Case study: a nanobody against the nitrogenase-stabilizing/protective protein NifW

The target is the nitrogenase-stabilizing/protective protein NifW from Vibrio, possibly a single domain of it: MNDRQKQQISALSSAEDFCEYFGIEYSKILLQTKRIPLLRMYHYLLASMEKETEHSFTDYQKALRIAYRQIEKGNELAFNPSNCDGCSDCD

The starting binder is a nanobody, numbered here sequentially along its chain: QVQLVESGGGLVQPRGSLRLSCAASGFLFRLSRISWYRQAPGKEREMVSTIQPVLDTTNYSDSVKGRFTISRDNAKNTVYLHMNSLKPEDTAVYYCNAESMGSNPWGQGTQVTVSS

Predicted starting complex, target first:
């Protein structure tokens, strides 16, 4: 991704912002109740992506779509502090 | 909370082909790196191939590169190992494994025997 896209993504904060930026159709009601689980799963998937490869907009979009679909199905990651690898500020 | 079942093993002639299946239950399949390992008698379990959860990036050990292909079917919650140009040294019990947050299960394995 180019520097402008990286800056735009770094400014996103809400689950709605992420879905709108990446063009993911979403339920407002679902996000009102599940925004934290969605973002937790999204960041888990991003951490699984190869760090040495420059990733495209489509790569980030795919990760978010996977996370949203799982939340839509009622699936959520269990909280576990030991899974916060490489995070200086474990959410 | 991913449960894995390997299948598709059997007896095959040298230079033959075989397809192994790793069928998964539970939603963590879509979030997990899936790996095939093998263990021959008297040897350590070794990695054969991996497939990553988001981008489906694949990796292979040098001993199987160019002969084996890993793939994922998300609709069926299944990962395949397509094995071609089989050699007697490929004889082993093959295991699939899922790595995910809070889980790292092993299946029972499936025997692959390449007759000499």
């Amino acid at each position: 991704m180019n520097d402008r896209q990286k800056q735009q993504i770094s400014a996103l904060s809400s689950a709605e912002d992420f879905c709108e930026y990446f063009g993911i159709e979403y339920s407002k009601i679902l996000l009102q109740t599940k925004r934290i689980p969605l973002l937790r799963m999204y960041h888990y998937l991003l951490a699984s992506m190869e760090k040495e490869t420059e990733h495209s907009f489509t790569d980030y979009q795919k990760a978010l779509r996977i996370a949203y679909r799982q939340i839509e199905k009622g699936n959520e990651l269990a909280f576990n502090p030991s899974n916060c690898d490489g995070c200086s500020d474990c959410d | 909370q991913v449960q894995l079942v390997e299948s598709g093993g059997g007896l095959v002639q040298p230079r033959g082909s075989l397809r192994l299946s790793c069928a998964a239950s539970g939603f963590l399949f879509r979030l997990s790196r899936i790996s095939w390992y093998r263990q021959a008698p008297g040897k350590e379990r070794e990695m054969v191939s991996t497939i990553q959860p988001v981008l489906d990036t694949t990796n292979y050990s040098d001993s199987v590169k160019g002969r084996f292909t890993i793939s994922r079917d998300n609709a069926k919650n299944t990962v395949y190992l397509h094995m071609n140009s089989l050699k007697p040294e490929d004889t082993a019990v093959y295991y699939c494994n899922a790595e995910s947050m809070g889980s790292n299960p092993w299946g029972q394995g499936t025997q692959v025997t390449v007759s000499s």

Structures and binding changes alike are computed by a model; none has been measured.

1. Leu31 to Ile, in the binder's first CDR loop, yields a binder that is predicted to grip the target more firmly than the starting design. Leu31 lies against Met41 and Leu45 of the target, and Ile31 keeps both contacts. Nearby, Val54 of the binder gains contacts with target Lys62 and Ile66, and the backbone of Ser100 gains a hydrogen bond to target Tyr44. The two side chains match in size and polarity, so the benefit may come from a better fit of shape. Ile31 enters the working design.

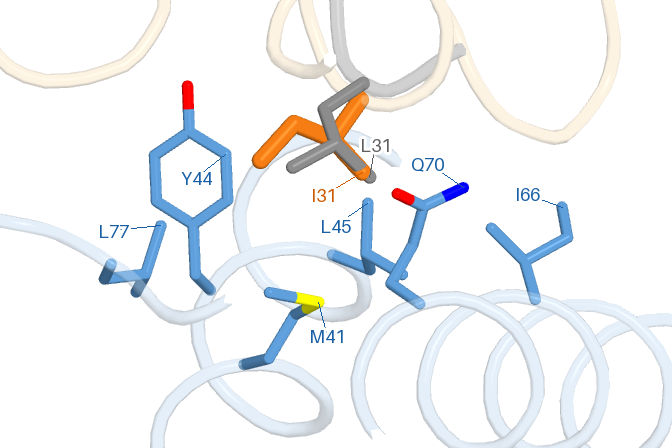
Leu31 to Ile, with the old side chain in gray, the new one in orange and target residues, including Met41, Tyr44 and Leu45, in blue. These views use one predicted model apiece and draw its polar contacts as dashes; the description keeps to bonds found in a majority of the models.

2. The affinity of the Leu55 to Val variant probably sinks far below that of the working design. Leu55, in the second CDR loop, rests on target Met49 and Asp59. With Val55 the model no longer settles on a reliable placement of the binder, so there are no new contacts to read. Val is nonpolar too but smaller, and may fill this spot poorly. Leu55 stays.

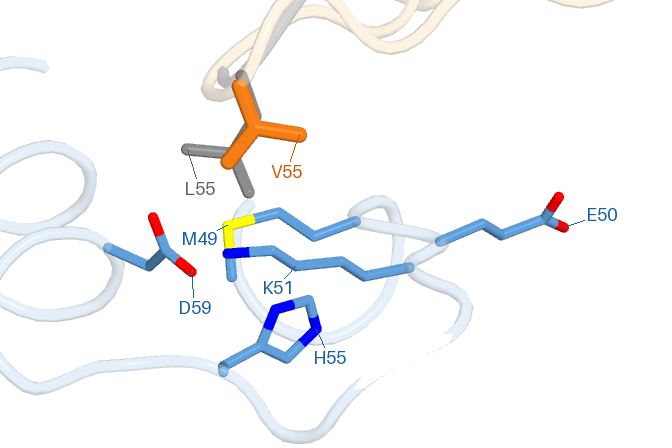
Leu55 to Val, shown with target residues Met49, Glu50 and Asp59.

3. Once Leu55 to Ile is adopted, the binder is expected to bind the target more loosely. Ile55 still touches Met49 and Asp59, and Phe27 of the binder gains a contact with target Gln70. However, Ser100 loses both its backbone hydrogen bond to Tyr44 and its packing there. Ile equals Leu in size, so the branching of the side chain may matter here as well as its bulk. The working design keeps Leu55.

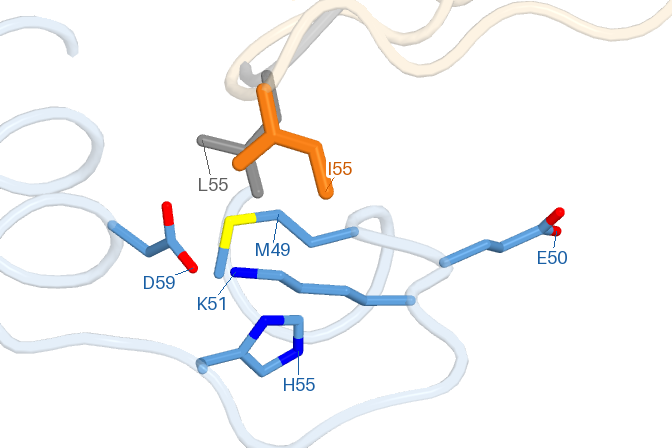
Leu55 to Ile, shown with target residues Met49, Glu50 and Asp59.

4. If Arg30 to Ile were made, binding to the target would probably be badly compromised. Arg30, in the first CDR loop, lies along target Ile66 but also close to Lys62, which carries the same positive charge. Removing that charge might look helpful, yet the model finds no dependable pose for the Ile30 variant. One inference is that the length of Arg is worth more here than the repulsion costs. Arg30 remains.

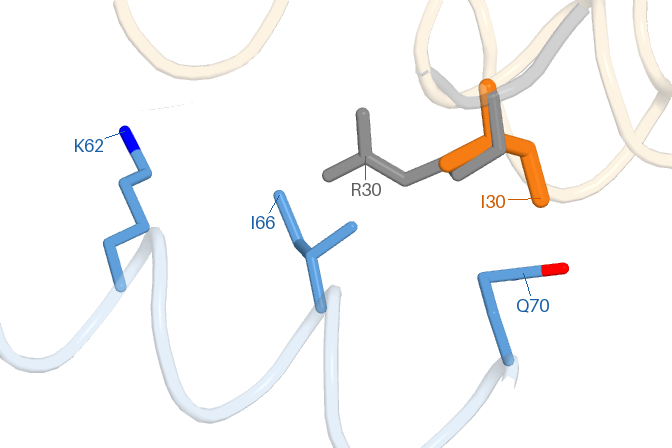
Arg30 to Ile, shown with target residues Lys62, Ile66 and Gln70.

5. Leu55 to Arg together with Asn104 to Tyr, the latter in the third CDR loop, yields a binder that is predicted to grip the target less firmly than the working design. Arg55 forms salt bridges with target Glu50 and Asp59, bonds to the backbone of Glu50, and touches Met49 and Thr53. Position 104 has no steady contact before or after. Elsewhere, Val54 loses Ile66 and Met101 loses Leu77. The new charge pairs may not repay those nonpolar losses, but the two mutations cannot be judged apart. Neither is kept.

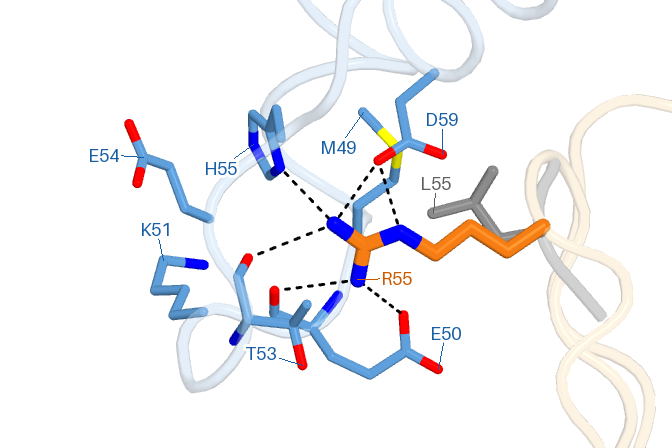
Leu55 to Arg, shown with target residues Met49, Glu50, Thr53 and Asp59.

6. The affinity of the Phe27 to Lys variant probably stays level with that of the working design. Phe27, in the first CDR loop, lies against target Asn75 and Glu76; Lys27 keeps only Asn75. Ser100 also loses its contacts with Tyr44. An aromatic ring thus gives way to a flexible, charged chain at little predicted cost, which suggests that this edge of the interface is undemanding. With no gain to carry forward, Phe27 stays.

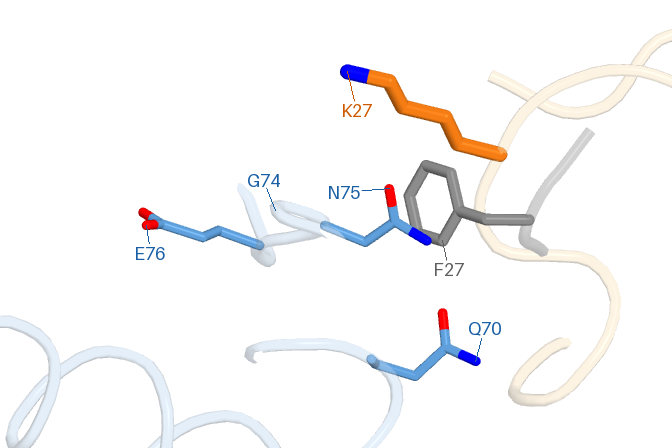
Phe27 to Lys, shown with target residues Gln70, Asn75 and Glu76.

7. Once Ser100 to Gln is adopted, the binder is expected to bind the target as before. Ser100, in the third CDR loop, packs against target Tyr44 and bonds to it through its backbone. Gln100 also has a hydrogen bond to Tyr44, while neighboring Met101 loses Leu77. One polar link probably stands in for another. The working design retains Ser100.

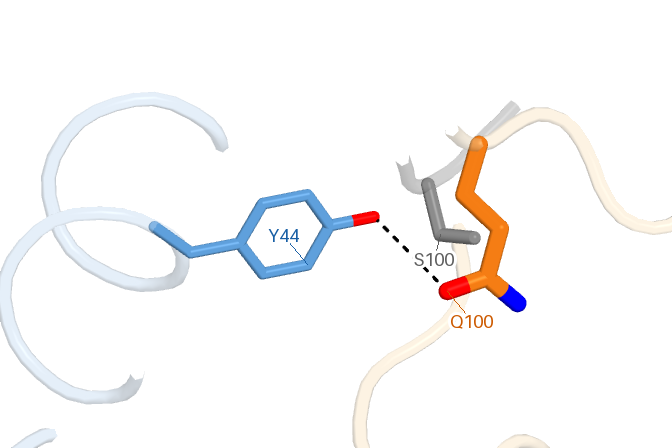
Ser100 to Gln, shown with target residue Tyr44.

8. If Met101 to Pro were made, binding to the target would probably be improved. Met101, in the third CDR loop, reaches target Leu77, Ala78 and Phe79. Pro101 contacts Tyr44 and Leu77 instead, and Leu28 of the binder gains Asn75. There are losses too: Phe27 leaves Asn75, Val54 leaves Lys62, and the Ser100 backbone bond to Tyr44 disappears. A compact nonpolar residue may suit the space between Tyr44 and Leu77 better than the longer Met. Pro101 joins the working design.

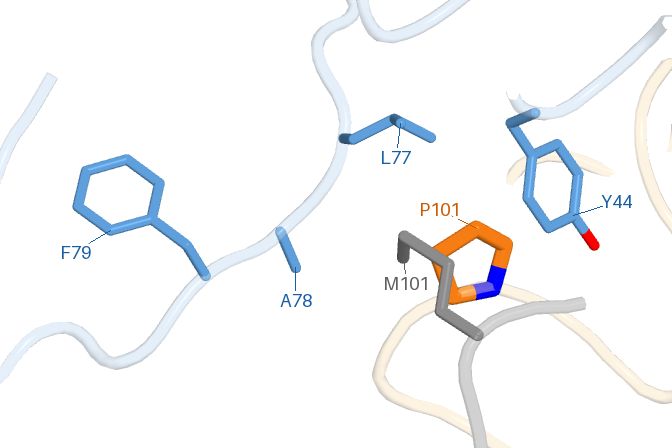
Met101 to Pro, shown with target residues Tyr44, Leu77, Ala78 and Phe79.

9. Pro101 to Ile yields a binder that, by prediction, grips the target less firmly than the working design. Ile101 keeps Tyr44 but loses Leu77. Phe27 regains Asn75 and Glu76 and Val54 regains Lys62, while Leu28 gives up Asn75. Ile is nonpolar as well, so greasiness alone does not seem to be enough at this position. Pro101 stays.

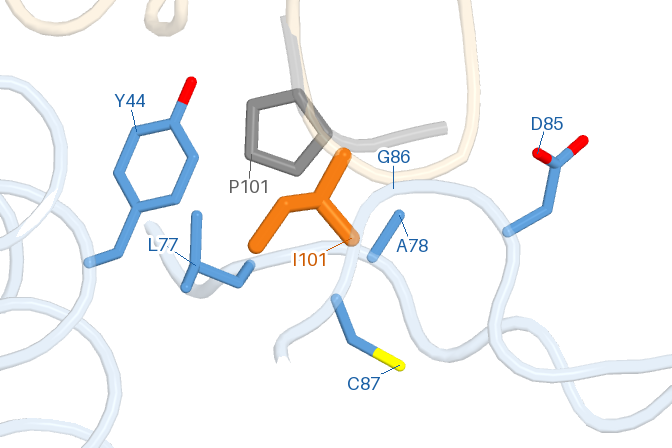
Pro101 to Ile, shown with target residues Tyr44, Leu77 and Ala78.

10. The affinity of the variant combining Pro53 to Ala with Leu55 to Asp, both in the second CDR loop, probably sinks below that of the working design. Pro53 grazes target Ser48, whereas Ala53 grazes Ile66. Leu55 covers Met49 and Asp59, whereas Asp55 sits near Asp59 with the same negative charge. The Val54 backbone also loses its hydrogen bond to Lys62. Repulsion between the two acids is a likely contributor, though the pair does not show how much each mutation matters. Both are dropped.

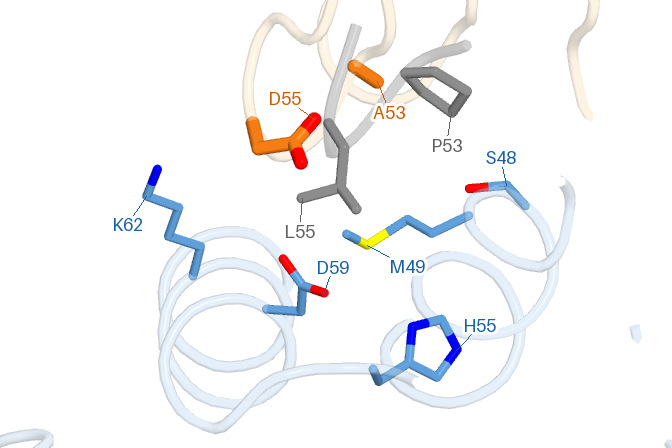
Pro53 to Ala and Leu55 to Asp, shown with target residues Ser48, Met49, Asp59 and Lys62.

11. Once Pro101 to Glu is adopted, the binder is expected to bind the target much more loosely. Pro101 touches Tyr44 and Leu77; for Glu101 the model gives no trustworthy arrangement. A negative charge is probably a poor match for a spot where a nonpolar side chain meets Leu77. Pro101 is retained.

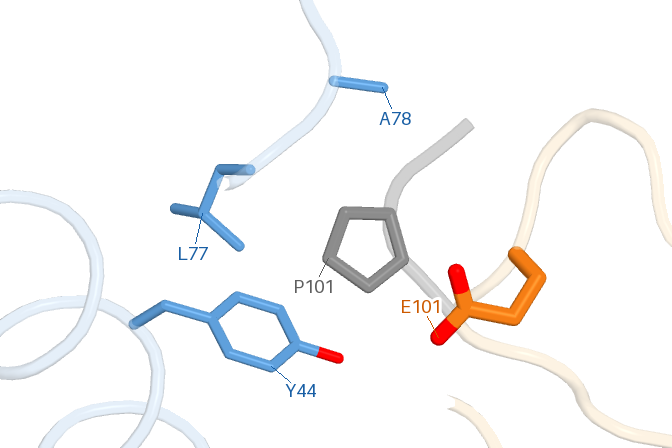
Pro101 to Glu, with the variant laid onto the earlier design's pose beside target residues Tyr44, Leu77 and Ala78.

12. If Leu28 to Gln were made, binding to the target would probably be untouched. Leu28, in the first CDR loop, leans on target Asn75. Gln28 instead uses its side chain to hydrogen-bond to the backbone of Glu76. A polar contact seems to replace a nonpolar one at about equal value. Leu28 stays for now.

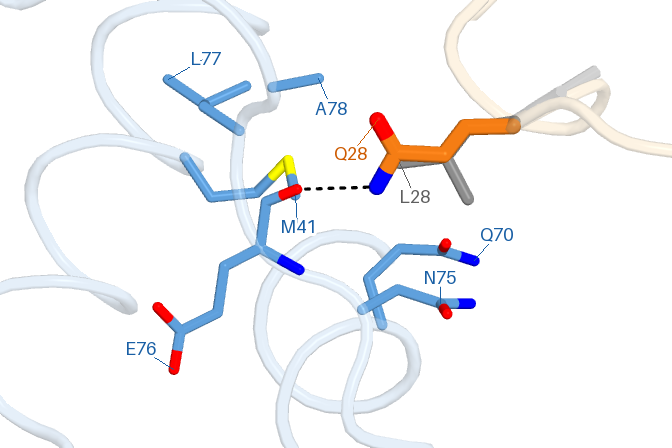
Leu28 to Gln, shown with target residues Gln70, Asn75 and Glu76.

13. Arg30 to Thr together with Thr57 to Ile, the latter in the second CDR loop, yields a binder that is predicted to grip the target less firmly than the working design. Thr30 only skims Ile66 and Gln70, where Arg30 packs firmly on Ile66. Position 57 makes slight contact with target Glu50 either way, and Ile31 loses Gln70. The shorter side chain at 30 is a plausible cause, but this pair does not isolate it. Neither mutation is carried forward.

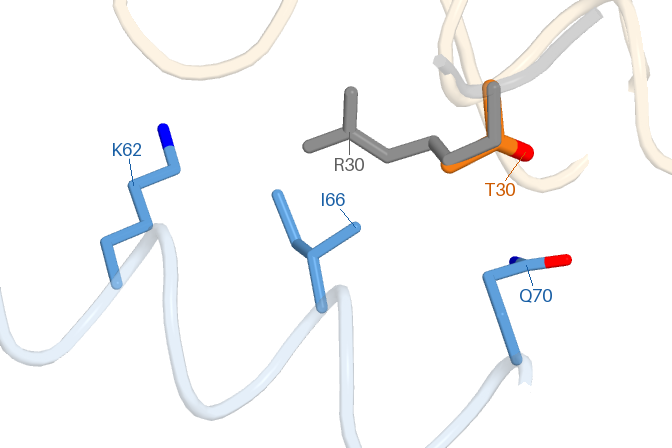
Arg30 to Thr, shown with target residues Lys62, Ile66 and Gln70.

14. The affinity of the Pro101 to Gly variant probably sinks below that of the working design. Gly101 loses Leu77 and has only a faint contact with Tyr44. Phe27 regains Asn75, Val54 regains Lys62, and the Glu99 backbone bonds to Tyr44, yet the prediction still falls. With no side chain, Gly probably leaves this part of the interface underfilled. Pro101 holds its place.

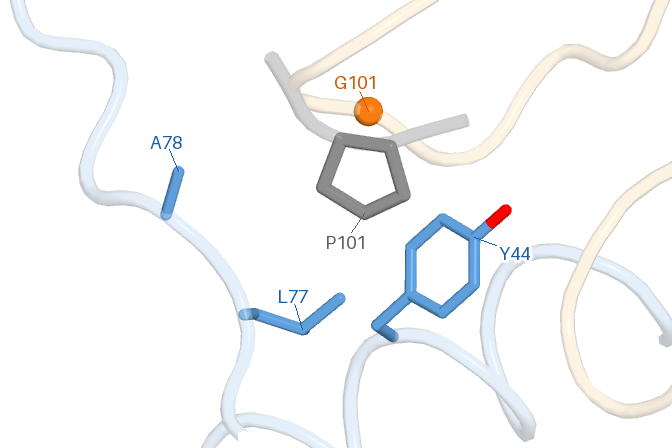
Pro101 to Gly, shown with target residues Tyr44, Leu77 and Ala78.

15. Once Leu28 to Ile and Thr57 to Ser are adopted together, the binder is expected to bind the target more tightly. Ile28 keeps Asn75 and adds Gln70, a residue that Ile31 gives up. Ser57 loses the slight contact that Thr57 has with Glu50. The broader contact at 28 may help, but the gain belongs to the pair, since neither mutation is tested alone. Both enter the working design.

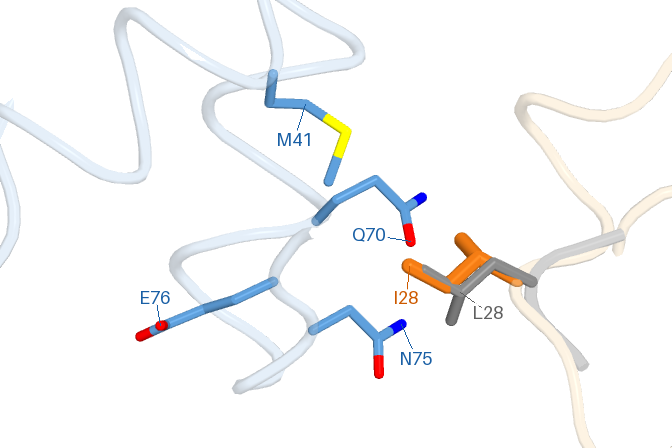
Leu28 to Ile, shown with target residues Met41, Gln70, Asn75 and Glu76.

16. If Val54 to Gln were made, binding to the target would probably be severely compromised. Val54, in the second CDR loop, sits among target Leu45, Met49 and Ala63, while its backbone bonds to Lys62. With Gln54 the model cannot place the binder reliably. A larger, polar side chain is probably unwelcome among these nonpolar neighbors. Val54 stays.

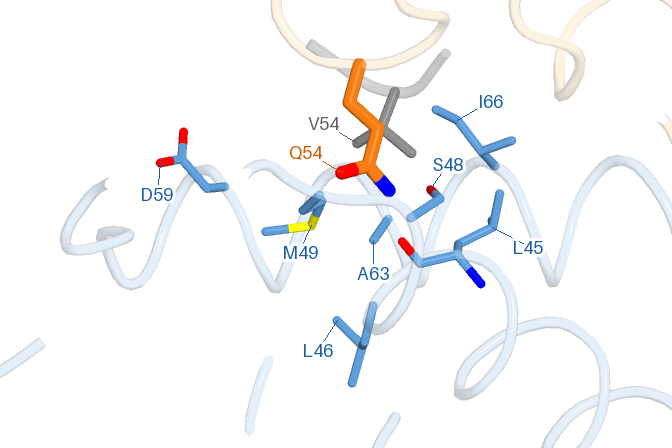
Val54 to Gln, with the variant laid onto the earlier design's pose beside target residues Leu45, Met49, Ala63 and Ile66.

17. Arg30 to Pro yields a binder that, by prediction, grips the target less firmly than the working design. Pro30 rests on Gln70 but loses the contact with Ile66. It also removes the positive charge near Lys62, again without benefit. Pro is probably too short to cover what Arg covers. Arg30 remains.

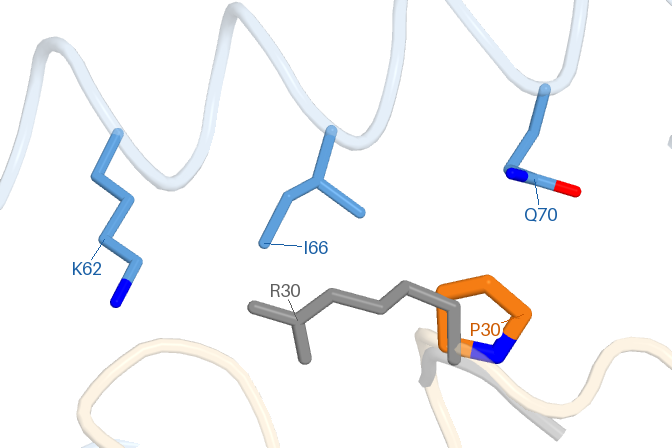
Arg30 to Pro, shown with target residues Lys62, Ile66 and Gln70.

18. The affinity of the Gln52 to Gly variant probably rises above that of the working design. Gln52, in the second CDR loop, only brushes target Ser48 and Glu50, and Gly52 has no steady contact at all. Meanwhile, the side chain of binder Arg33 gains a hydrogen bond to the backbone of Ser48. Removing the Gln side chain may make room for that bond. Gly52 is adopted.

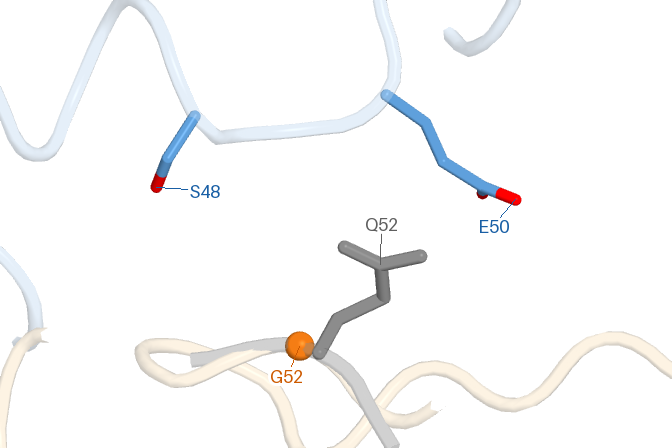
Gln52 to Gly, shown with target residues Ser48 and Glu50.

The best design overall is this last working design, which carries Ile28, Ile31, Gly52, Ser57 and Pro101, and its predicted improvement over the start is large: QVQLVESGGGLVQPRGSLRLSCAASGFIFRISRISWYRQAPGKEREMVSTIGPVLDSTNYSDSVKGRFTISRDNAKNTVYLHMNSLKPEDTAVYYCNAESPGSNPWGQGTQVTVSS

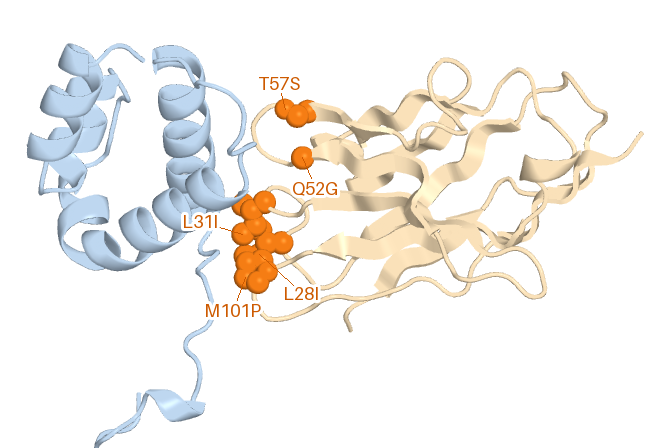
The whole final complex, with the target in pale blue, the binder in pale orange and the side chains that differ from the start as orange spheres.

What this target wants from a binder

The predictions favor a snug nonpolar core with selected polar contacts around it. Val54 is central: it sits among Leu45, Met49, Ala63 and Ile66 of the target, its backbone bonds to Lys62, and a polar Gln there is predicted to be very costly. Ile31, against Met41, Tyr44 and Leu45, is favored over Leu. Position 55 favors Leu: Val and Ile both fare worse alone, and Arg and Asp fare worse in pairs that leave their own share uncertain.

Position 101 favors Pro, which touches Tyr44 and Leu77; Met, Ile, Gly and especially Glu are all predicted to be weaker there. Position 30 favors the long Arg despite nearby Lys62. Ile and Pro fall short alone, and Thr does so alongside a second mutation, so a like charge is not by itself a reason to replace a residue. Position 52 favors Gly, perhaps because it lets Arg33 reach the backbone of Ser48.

The edge near Asn75 and Glu76 is more forgiving. Position 27 accepts Phe or Lys and position 28 accepts Leu or Gln at similar predicted strength, while Ile28 is favored only in company with Ser57. Position 100 likewise takes Ser or Gln beside Tyr44. The predictions advise against polar or charged side chains in the nonpolar core, shortened side chains at position 30, and counting new contacts as proof of tighter binding.